# Side-chain recognition between a minibinder and a PASTA domain-containing protein

The starting design is a 94-residue minibinder with three helices, and it has no well-defined placement on its target, a PASTA domain-containing protein from Kutzneria sp. All structures and outcomes here are model predictions, so experiments might show different effects on binding.

Target sequence: MPDLVGKTVWDADNAVPFGTRLLLVDGTGAHRKVVWPGSWQVCKQDPAAGTPLTSATAVTLTVVKLEEKC

Starting design: QSLMDVLEEAFSEFVLEEQGRVSRAEAAASFQFAFRQYRGEIRSIEDAREFFRDVAEEYAENYLGIKDEDGIEEALDAADDVFDRHYDRLRRAA

Here is the predicted structure of the unmutated complex.
């Protein structure tokens, strides 16, 4: 599992194996859609960096816009 | 013609008309990402309109720099106009 915290959602998507399911959670609780993945940053990830990934592993990212604080 | 293809065409028209700083290729890639993430929520033409408005709103905020409520509403009105131009195609594809 790569370290995704601090990356944009775009870069995070590109850093995980092809076909990895990303589950995106708005860190502010406003339930906004992540449309422009280059405009959102990763605050938290699950599984943690270094965790072995399998084909069944879903990755949950807690995200906010670039101008927002984690 | 798929729902994604029609919506992407409509969004490209919206981006062109709003004179954004995003290339057509970047706009298309971002739209495809969003559609992939949220396609399971699009079950009707009304859902498709809501999705299109959400995409347009984030575009207006991030690439046009529009933060005020009135400016966002104008952008959403423009998005509705573009969506409506493709309504029959979208209804058939939905």
């Amino acid at each position: 599992m790569p370290d995704l915290v601090g990356k944009t959602v775009w870069d995070a998507d590109n850093a995980v194996p092809f076909g990895t399911r990303l589950l995106l959670v708005d860190g502010t609780g406003a339930h906004r859609k992540v449309v422009w993945p280059g405009s959102w940053q990763v605050c938290k990830q699950d599984p943690a960096a270094g965790t072995p990934l399998t084909s069944a592993t879903a990755v949950t990212l807690t995200v906010v816009k670039l101008e927002e604080k984690c | 013609q798929s729902l994604m293809d029609v919506l992407e065409e409509a969004f490209s028209e919206f981006v062109l008309e709003e004179q954004g700083r995003v290339s057509r290729a970047e706009a298309a890639a971002s739209f495809q990402f969003a559609f992939r993430q949220y396609r399971g929520e699009i079950r009707s033409i009304e859902d498709a309109r809501e999705f299109f408005r959400d995409v347009a709103e984030e575009y207006a905020e991030n690439y046009l720099g529009i933060k005020d409520e009135d400016g966002i509403e104008e952008a959403l009105d423009a998005a509705d106009d573009v969506f409506d131009r493709h309504y029959d195609r979208l209804r058939r594809a939905a």

Substitutions are always in the binder. Each design is made from, and compared with, the working design, the best one up to that point.

1. F33L replaces an aromatic ring in helix 2 with a smaller aliphatic side chain. With the binder's position uncertain, F33 has no assignable partner. The design ranks lower and is set aside. Its placement is just as uncertain, so contacts cannot explain the difference.

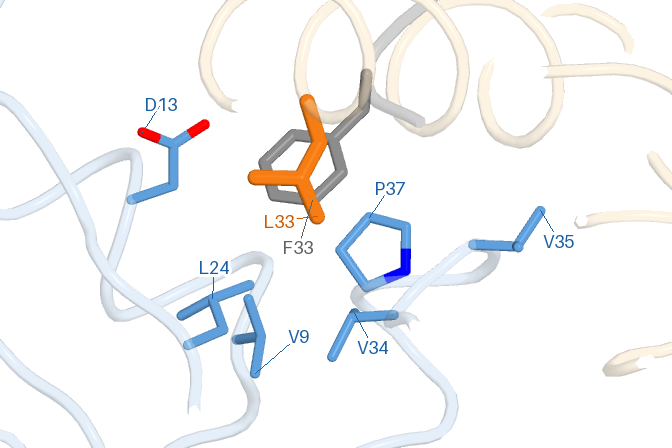
F33L is shown near target V9, L24 and P37, with the old side chain in gray, the new one in orange and target residues in blue. Throughout, dashed lines are the polar contacts of just the one model drawn; the text counts only contacts that most of the models share.

2. E26D+A34L+Q37R+E41D shortens two acids and adds bulk and a positive charge along helix 2, where none of the old residues has a known contact. This combination ranks lower. No reliable binding mode emerges, and the loss cannot be traced to any one substitution.

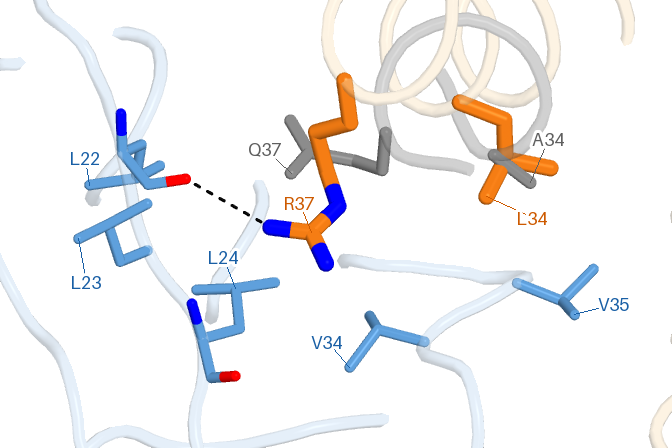
Q37R and A34L are drawn with target L22, L24, V34 and V35.

3. D54Y+E58L+N62T removes two negative charges from helix 3 and exchanges an amide for a hydroxyl, again at positions without established partners. The result ranks lower, leaving the starting sequence in place. The binder still lacks a settled position, which leaves the cause open.

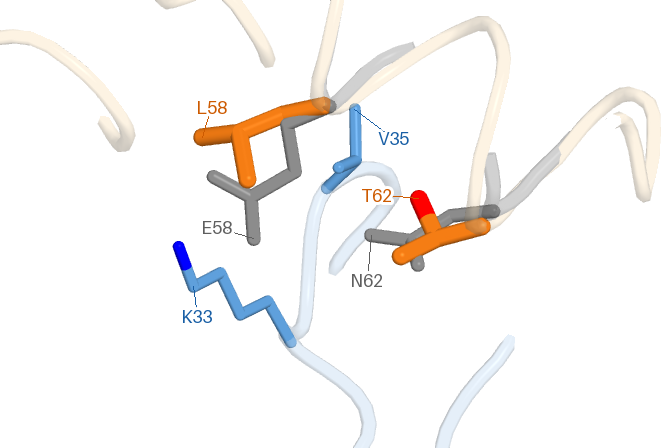
E58L and N62T appear with target K33 and V35, the old binder being laid onto the new pose.

4. N62T is now made alone, at an asparagine with no defined contact. It ranks higher and becomes the working design. The binder acquires a recognizable pose, with T62 grazing target S39 and K65. Such light contact hardly explains the gain, though a compact polar side chain may fit here more easily. The loss in design 3 presumably involves the substitutions that accompanied it.

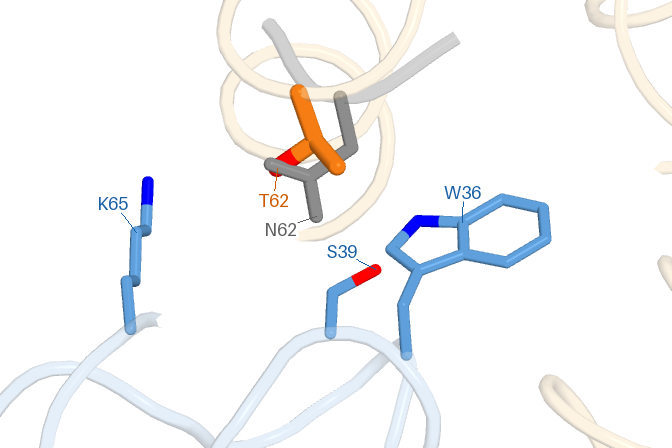
N62T is shown beside target W36, S39 and K65.

5. V55M+E58Q+Y63E alters the face of helix 3. V55 rests on target V35, and Y63 on target W36. E58 lies against target V35, W36 and W40, hydrogen bonding to the backbone of the first two and to W40. The design ranks higher, and all three substitutions are kept. M55 reaches both target V35 and W36, while E63 hydrogen bonds to W36 as well as touching it. Q58 retains the glutamate's hydrogen bonds, adds one to the target K33 backbone, and bonds through its own backbone to target S39. An amide both donates and accepts hydrogen bonds, which may suit this exposed loop backbone, but the credit cannot be divided. Elsewhere, helix 2 gains contacts with target W10, L22 and P37 while Q37 leaves target L24, and D54 loses its salt bridge to target K33.

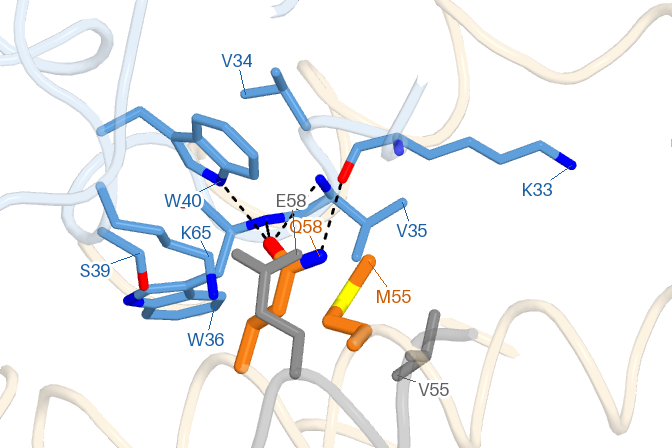
E58Q and V55M are seen with target K33, V35, W36, S39 and W40.

6. S30D puts an acid in place of a helix 2 serine that nestles against target W10, W36 and P37. The design ranks far lower and is discarded. The binder no longer holds a definite pose. A likely reason is the cost of stripping water from a short carboxylate among nonpolar rings, with no positive partner to compensate.

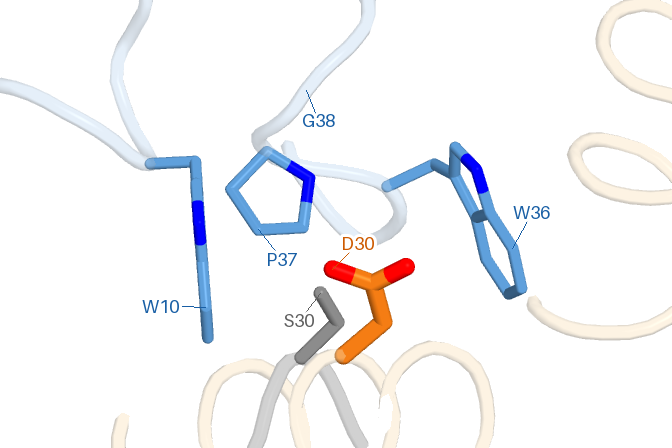
S30D is drawn among target W10, W36, P37 and G38.

7. A27D+S30R+A34L+Y38P changes successive turns of helix 2. A27 brushes target W36, S30 meets target W10, W36 and P37, and A34 touches target V35. Y38 covers target K33 through V35 and hydrogen bonds to the V34 backbone. The outcome is a far lower rank, with no dependable placement left. Proline could disturb the helix while removing the tyrosine's contacts, and the new charges or the bulkier leucine could also interfere.

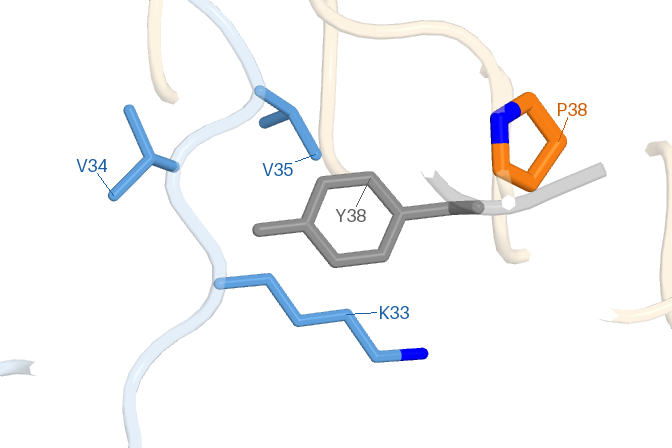
Y38P is shown with target K33, V34 and V35, the variant being laid onto the earlier design's pose.

8. F51Y adds a hydroxyl to a helix 3 ring that leans on target V35. This design ranks far lower and is dropped. Y51 still meets the same valine, so the contacts do not account for the loss. The hydroxyl may be crowded or left without a partner in nonpolar surroundings.

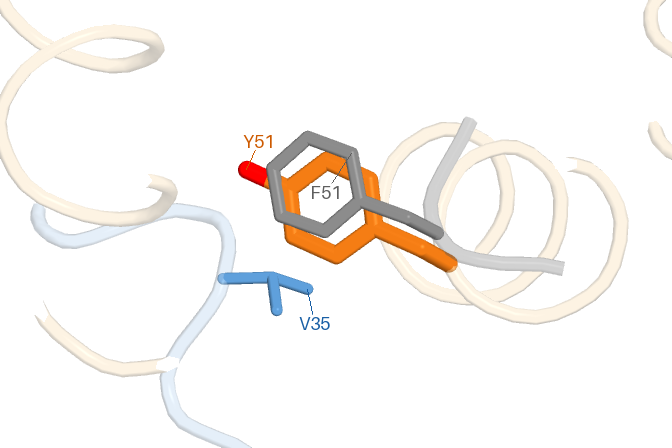
F51Y is pictured next to target V35.

9. A29Y+R36N+E61W spans helices 2 and 3. A29 touches target W10, R36 has no lasting contact, and E61 forms a salt bridge with target K65. Together the substitutions rank lower, and the working design stands. Y29 keeps the contact with target W10 and hydrogen bonds to target D13, W61 touches and hydrogen bonds to target E67, and N36 stays unengaged. The lost salt bridge may outweigh these additions, though that substitution is not tested alone.

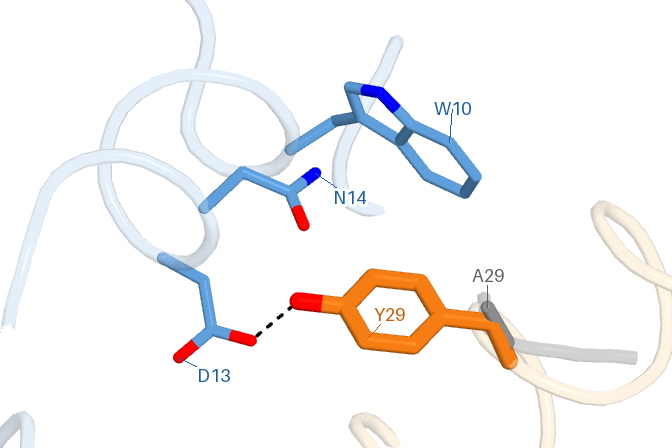
A29Y is displayed with target W10, D13 and N14.

10. S30Q lengthens the serine that sits against target W10, W36 and P37. The design ranks higher and is carried forward. Q30 preserves those contacts and hydrogen bonds to the target G38 backbone, although E26 slips off target W10. Unlike aspartate, glutamine is neutral, and it is probably long enough to lie along the rings and deliver its polar tip to a partner.

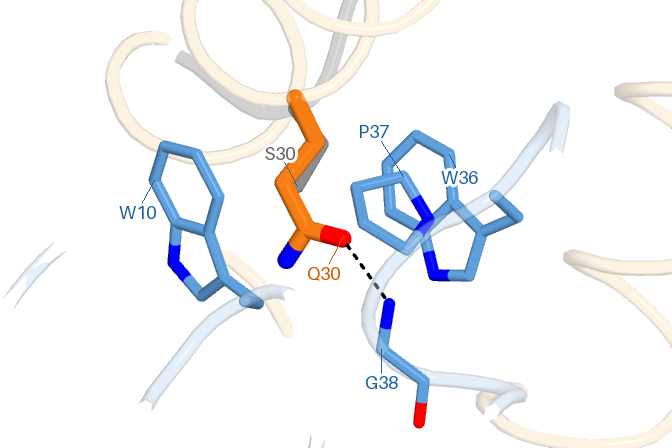
S30Q appears with target W10, W36, P37 and G38.

11. Q37R replaces a helix 2 glutamine that hydrogen bonds to the target L22 backbone. The rank is essentially unchanged, so Q37 stays. Arginine keeps the bond and also lies against target L22 and L24. Either long polar side chain seems adequate, and the extra contact brings no clear benefit.

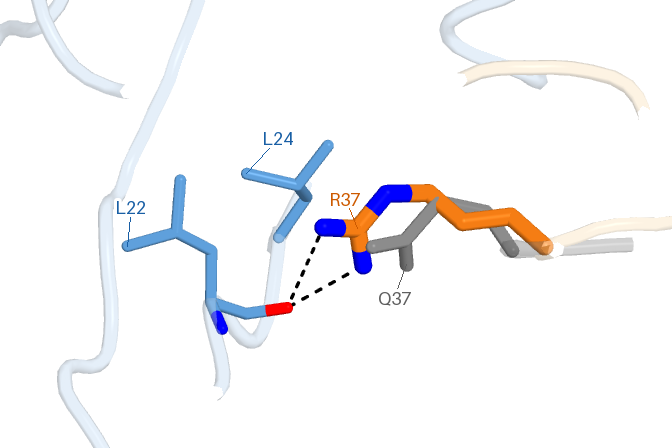
Q37R is shown alongside target L22 and L24.

12. M4F+A25D+Q30A+Q58E changes two residues without persistent target contacts, M4 and A25, and two interface glutamines. Q30 touches target W10, W36 and P37 and bonds to the G38 backbone, while Q58 bonds to the backbone of target K33, V35 and W36. The design ranks far lower and is not kept. F4 and D25 remain out of contact. A30 still meets the rings but loses the hydrogen bond, and E58 loses the bonds to target K33 and V35. Q37 also releases target L22, and A29 and E26 trade places as contacts for target W10. The thinner network of backbone hydrogen bonds is a plausible cause, with no single substitution isolated.

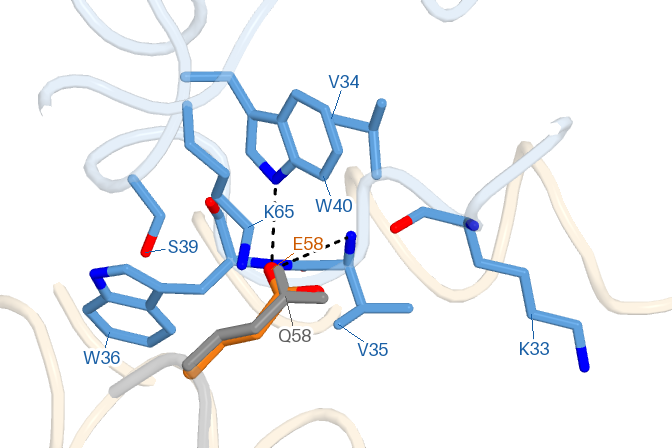
Q58E is drawn with target K33, V35, W36, S39 and W40.

13. F33W+Q37R+K67R enlarges three side chains. F33 sits among target V9, W10, D13, L22, L24 and P37. Q37 bonds to the target L22 backbone, and K67, in a loop, just reaches target E67. This set ranks higher and enters the working design. W33 exchanges contact with target L22 for V34 and hydrogen bonds to target D13. R37 keeps the backbone bond and meets target L24, while R67 has no stable partner. Since Q37R alone made little difference, tryptophan is the likeliest contributor, offering a broad ring and an NH for the nearby acid, but this remains an inference.

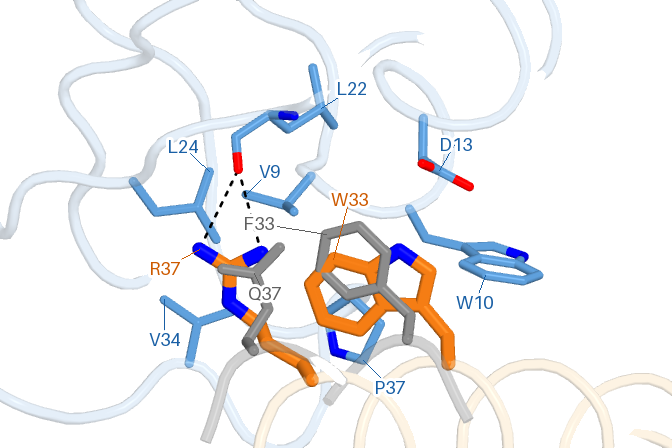
F33W and Q37R are seen with target V9, W10, D13, L22, L24, V34 and P37.

14. R37K+Q58H+T62Q exchanges three hydrogen-bonding residues. R37 bonds to the target L22 backbone, Q58 to the backbone of target K33, V35 and W36, and T62 to target S39. The design falls far lower in rank and is set aside. Its pose becomes uncertain. All the replacements are polar, which suggests that reach and geometry matter beyond polarity at one or more of these positions.

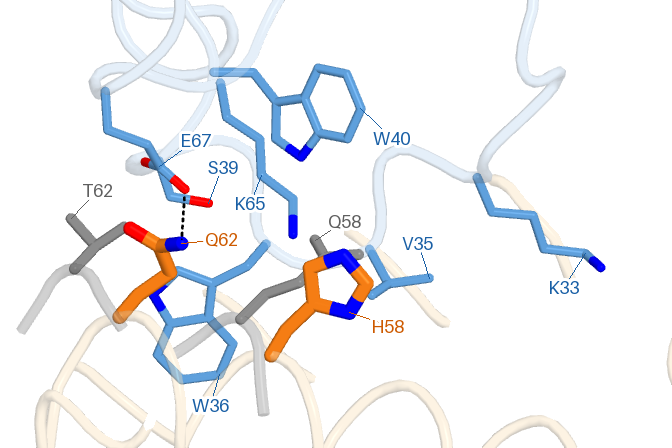
Q58H and T62Q are shown with target K33, V35, W36, S39, W40 and K65.

15. A27V+Q32R+A34G+A94I modifies helix 2 and the C-terminus. A27 skims target W36 and A34 rests on target V35, whereas Q32 and A94 have no regular partners. The design ranks higher, and all four substitutions are retained. V27 and G34 touch those same target residues only lightly, and R32 and I94 make no lasting contact. E26 now lies against target W10 and hydrogen bonds to it, while D54 leaves target V35. Removing the methyl at position 34 may let the helix settle differently, but the changed residues' own contacts explain little.

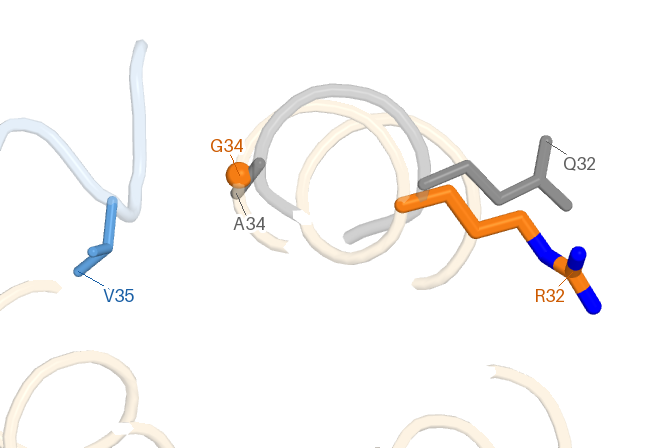
A34G and Q32R are pictured with target V35.

16. F11W+V27I+Q58Y+T62Q adds bulk to all three helices. F11 lies against target W36, which V27 only brushes. Q58 bonds to the backbone of target K33, V35 and W36, and T62 to target S39. The design ranks far lower and is not adopted. The binder loses its defined placement, possibly through crowding around target W36 and the loss of the Q58 amide. As in design 14, positions 58 and 62 change together, so their effects cannot be separated.

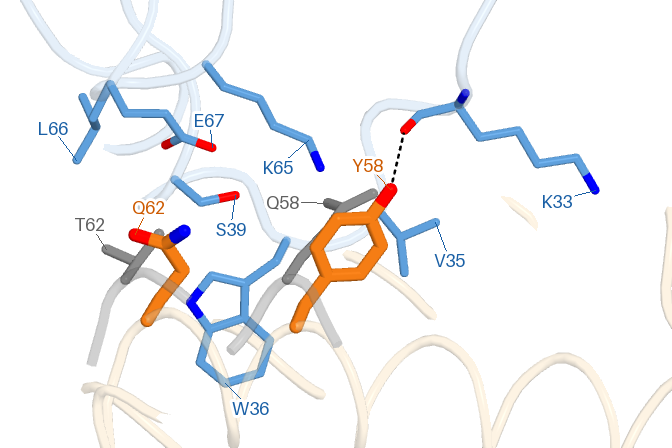
Q58Y and T62Q appear with target K33, V35, W36, S39, K65 and E67.

The best design overall is design 15, which ranks far higher than the start and has a confidently predicted interface. It carries A27V+S30Q+Q32R+F33W+A34G+Q37R+V55M+E58Q+N62T+Y63E+K67R+A94I.

Final sequence: QSLMDVLEEAFSEFVLEEQGRVSRAEVAAQFRWGFRRYRGEIRSIEDAREFFRDMAEQYAETELGIRDEDGIEEALDAADDVFDRHYDRLRRAI

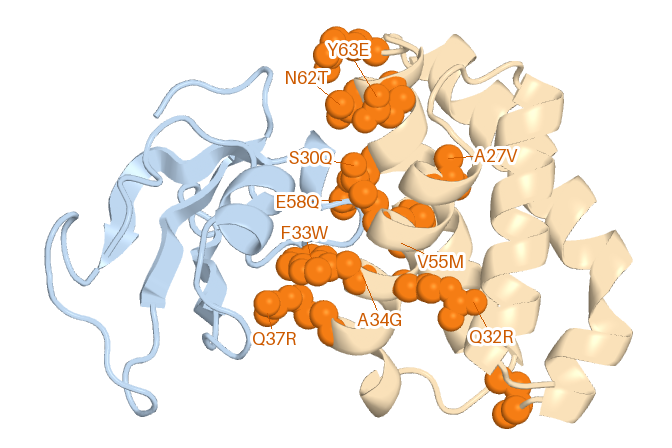
The whole final complex is shown with the target in pale blue, the binder in pale orange and side chains that differ from the start as orange spheres.

The predictions favor a binder that surrounds target V35, W36 and P37 with nonpolar surface while hydrogen bonding to the neighboring backbone. Binder F51, M55 and Y38 cover target V35, and F11, M55, Y59 and E63 gather around target W36. Position 33 suits a large aromatic residue, with tryptophan spanning the patch around target V9, W10 and L24 and bonding to D13. Neutral amides are favored at positions 30 and 58, and a small hydroxyl side chain at 62, beside target S39. Position 37 accepts glutamine or arginine for the target L22 backbone. In the final model, salt bridges join binder E41 to target K33, E61 to target K65, and R67 to target E67, though none is tested alone.

The clearest things to avoid, according to the predictions, are aspartate at position 30 and tyrosine at 51. Combinations that enlarge residue 34, put proline at 38, remove the acid at 61 or replace Q58 also rank lower, although the individual responsibility of those substitutions is less certain.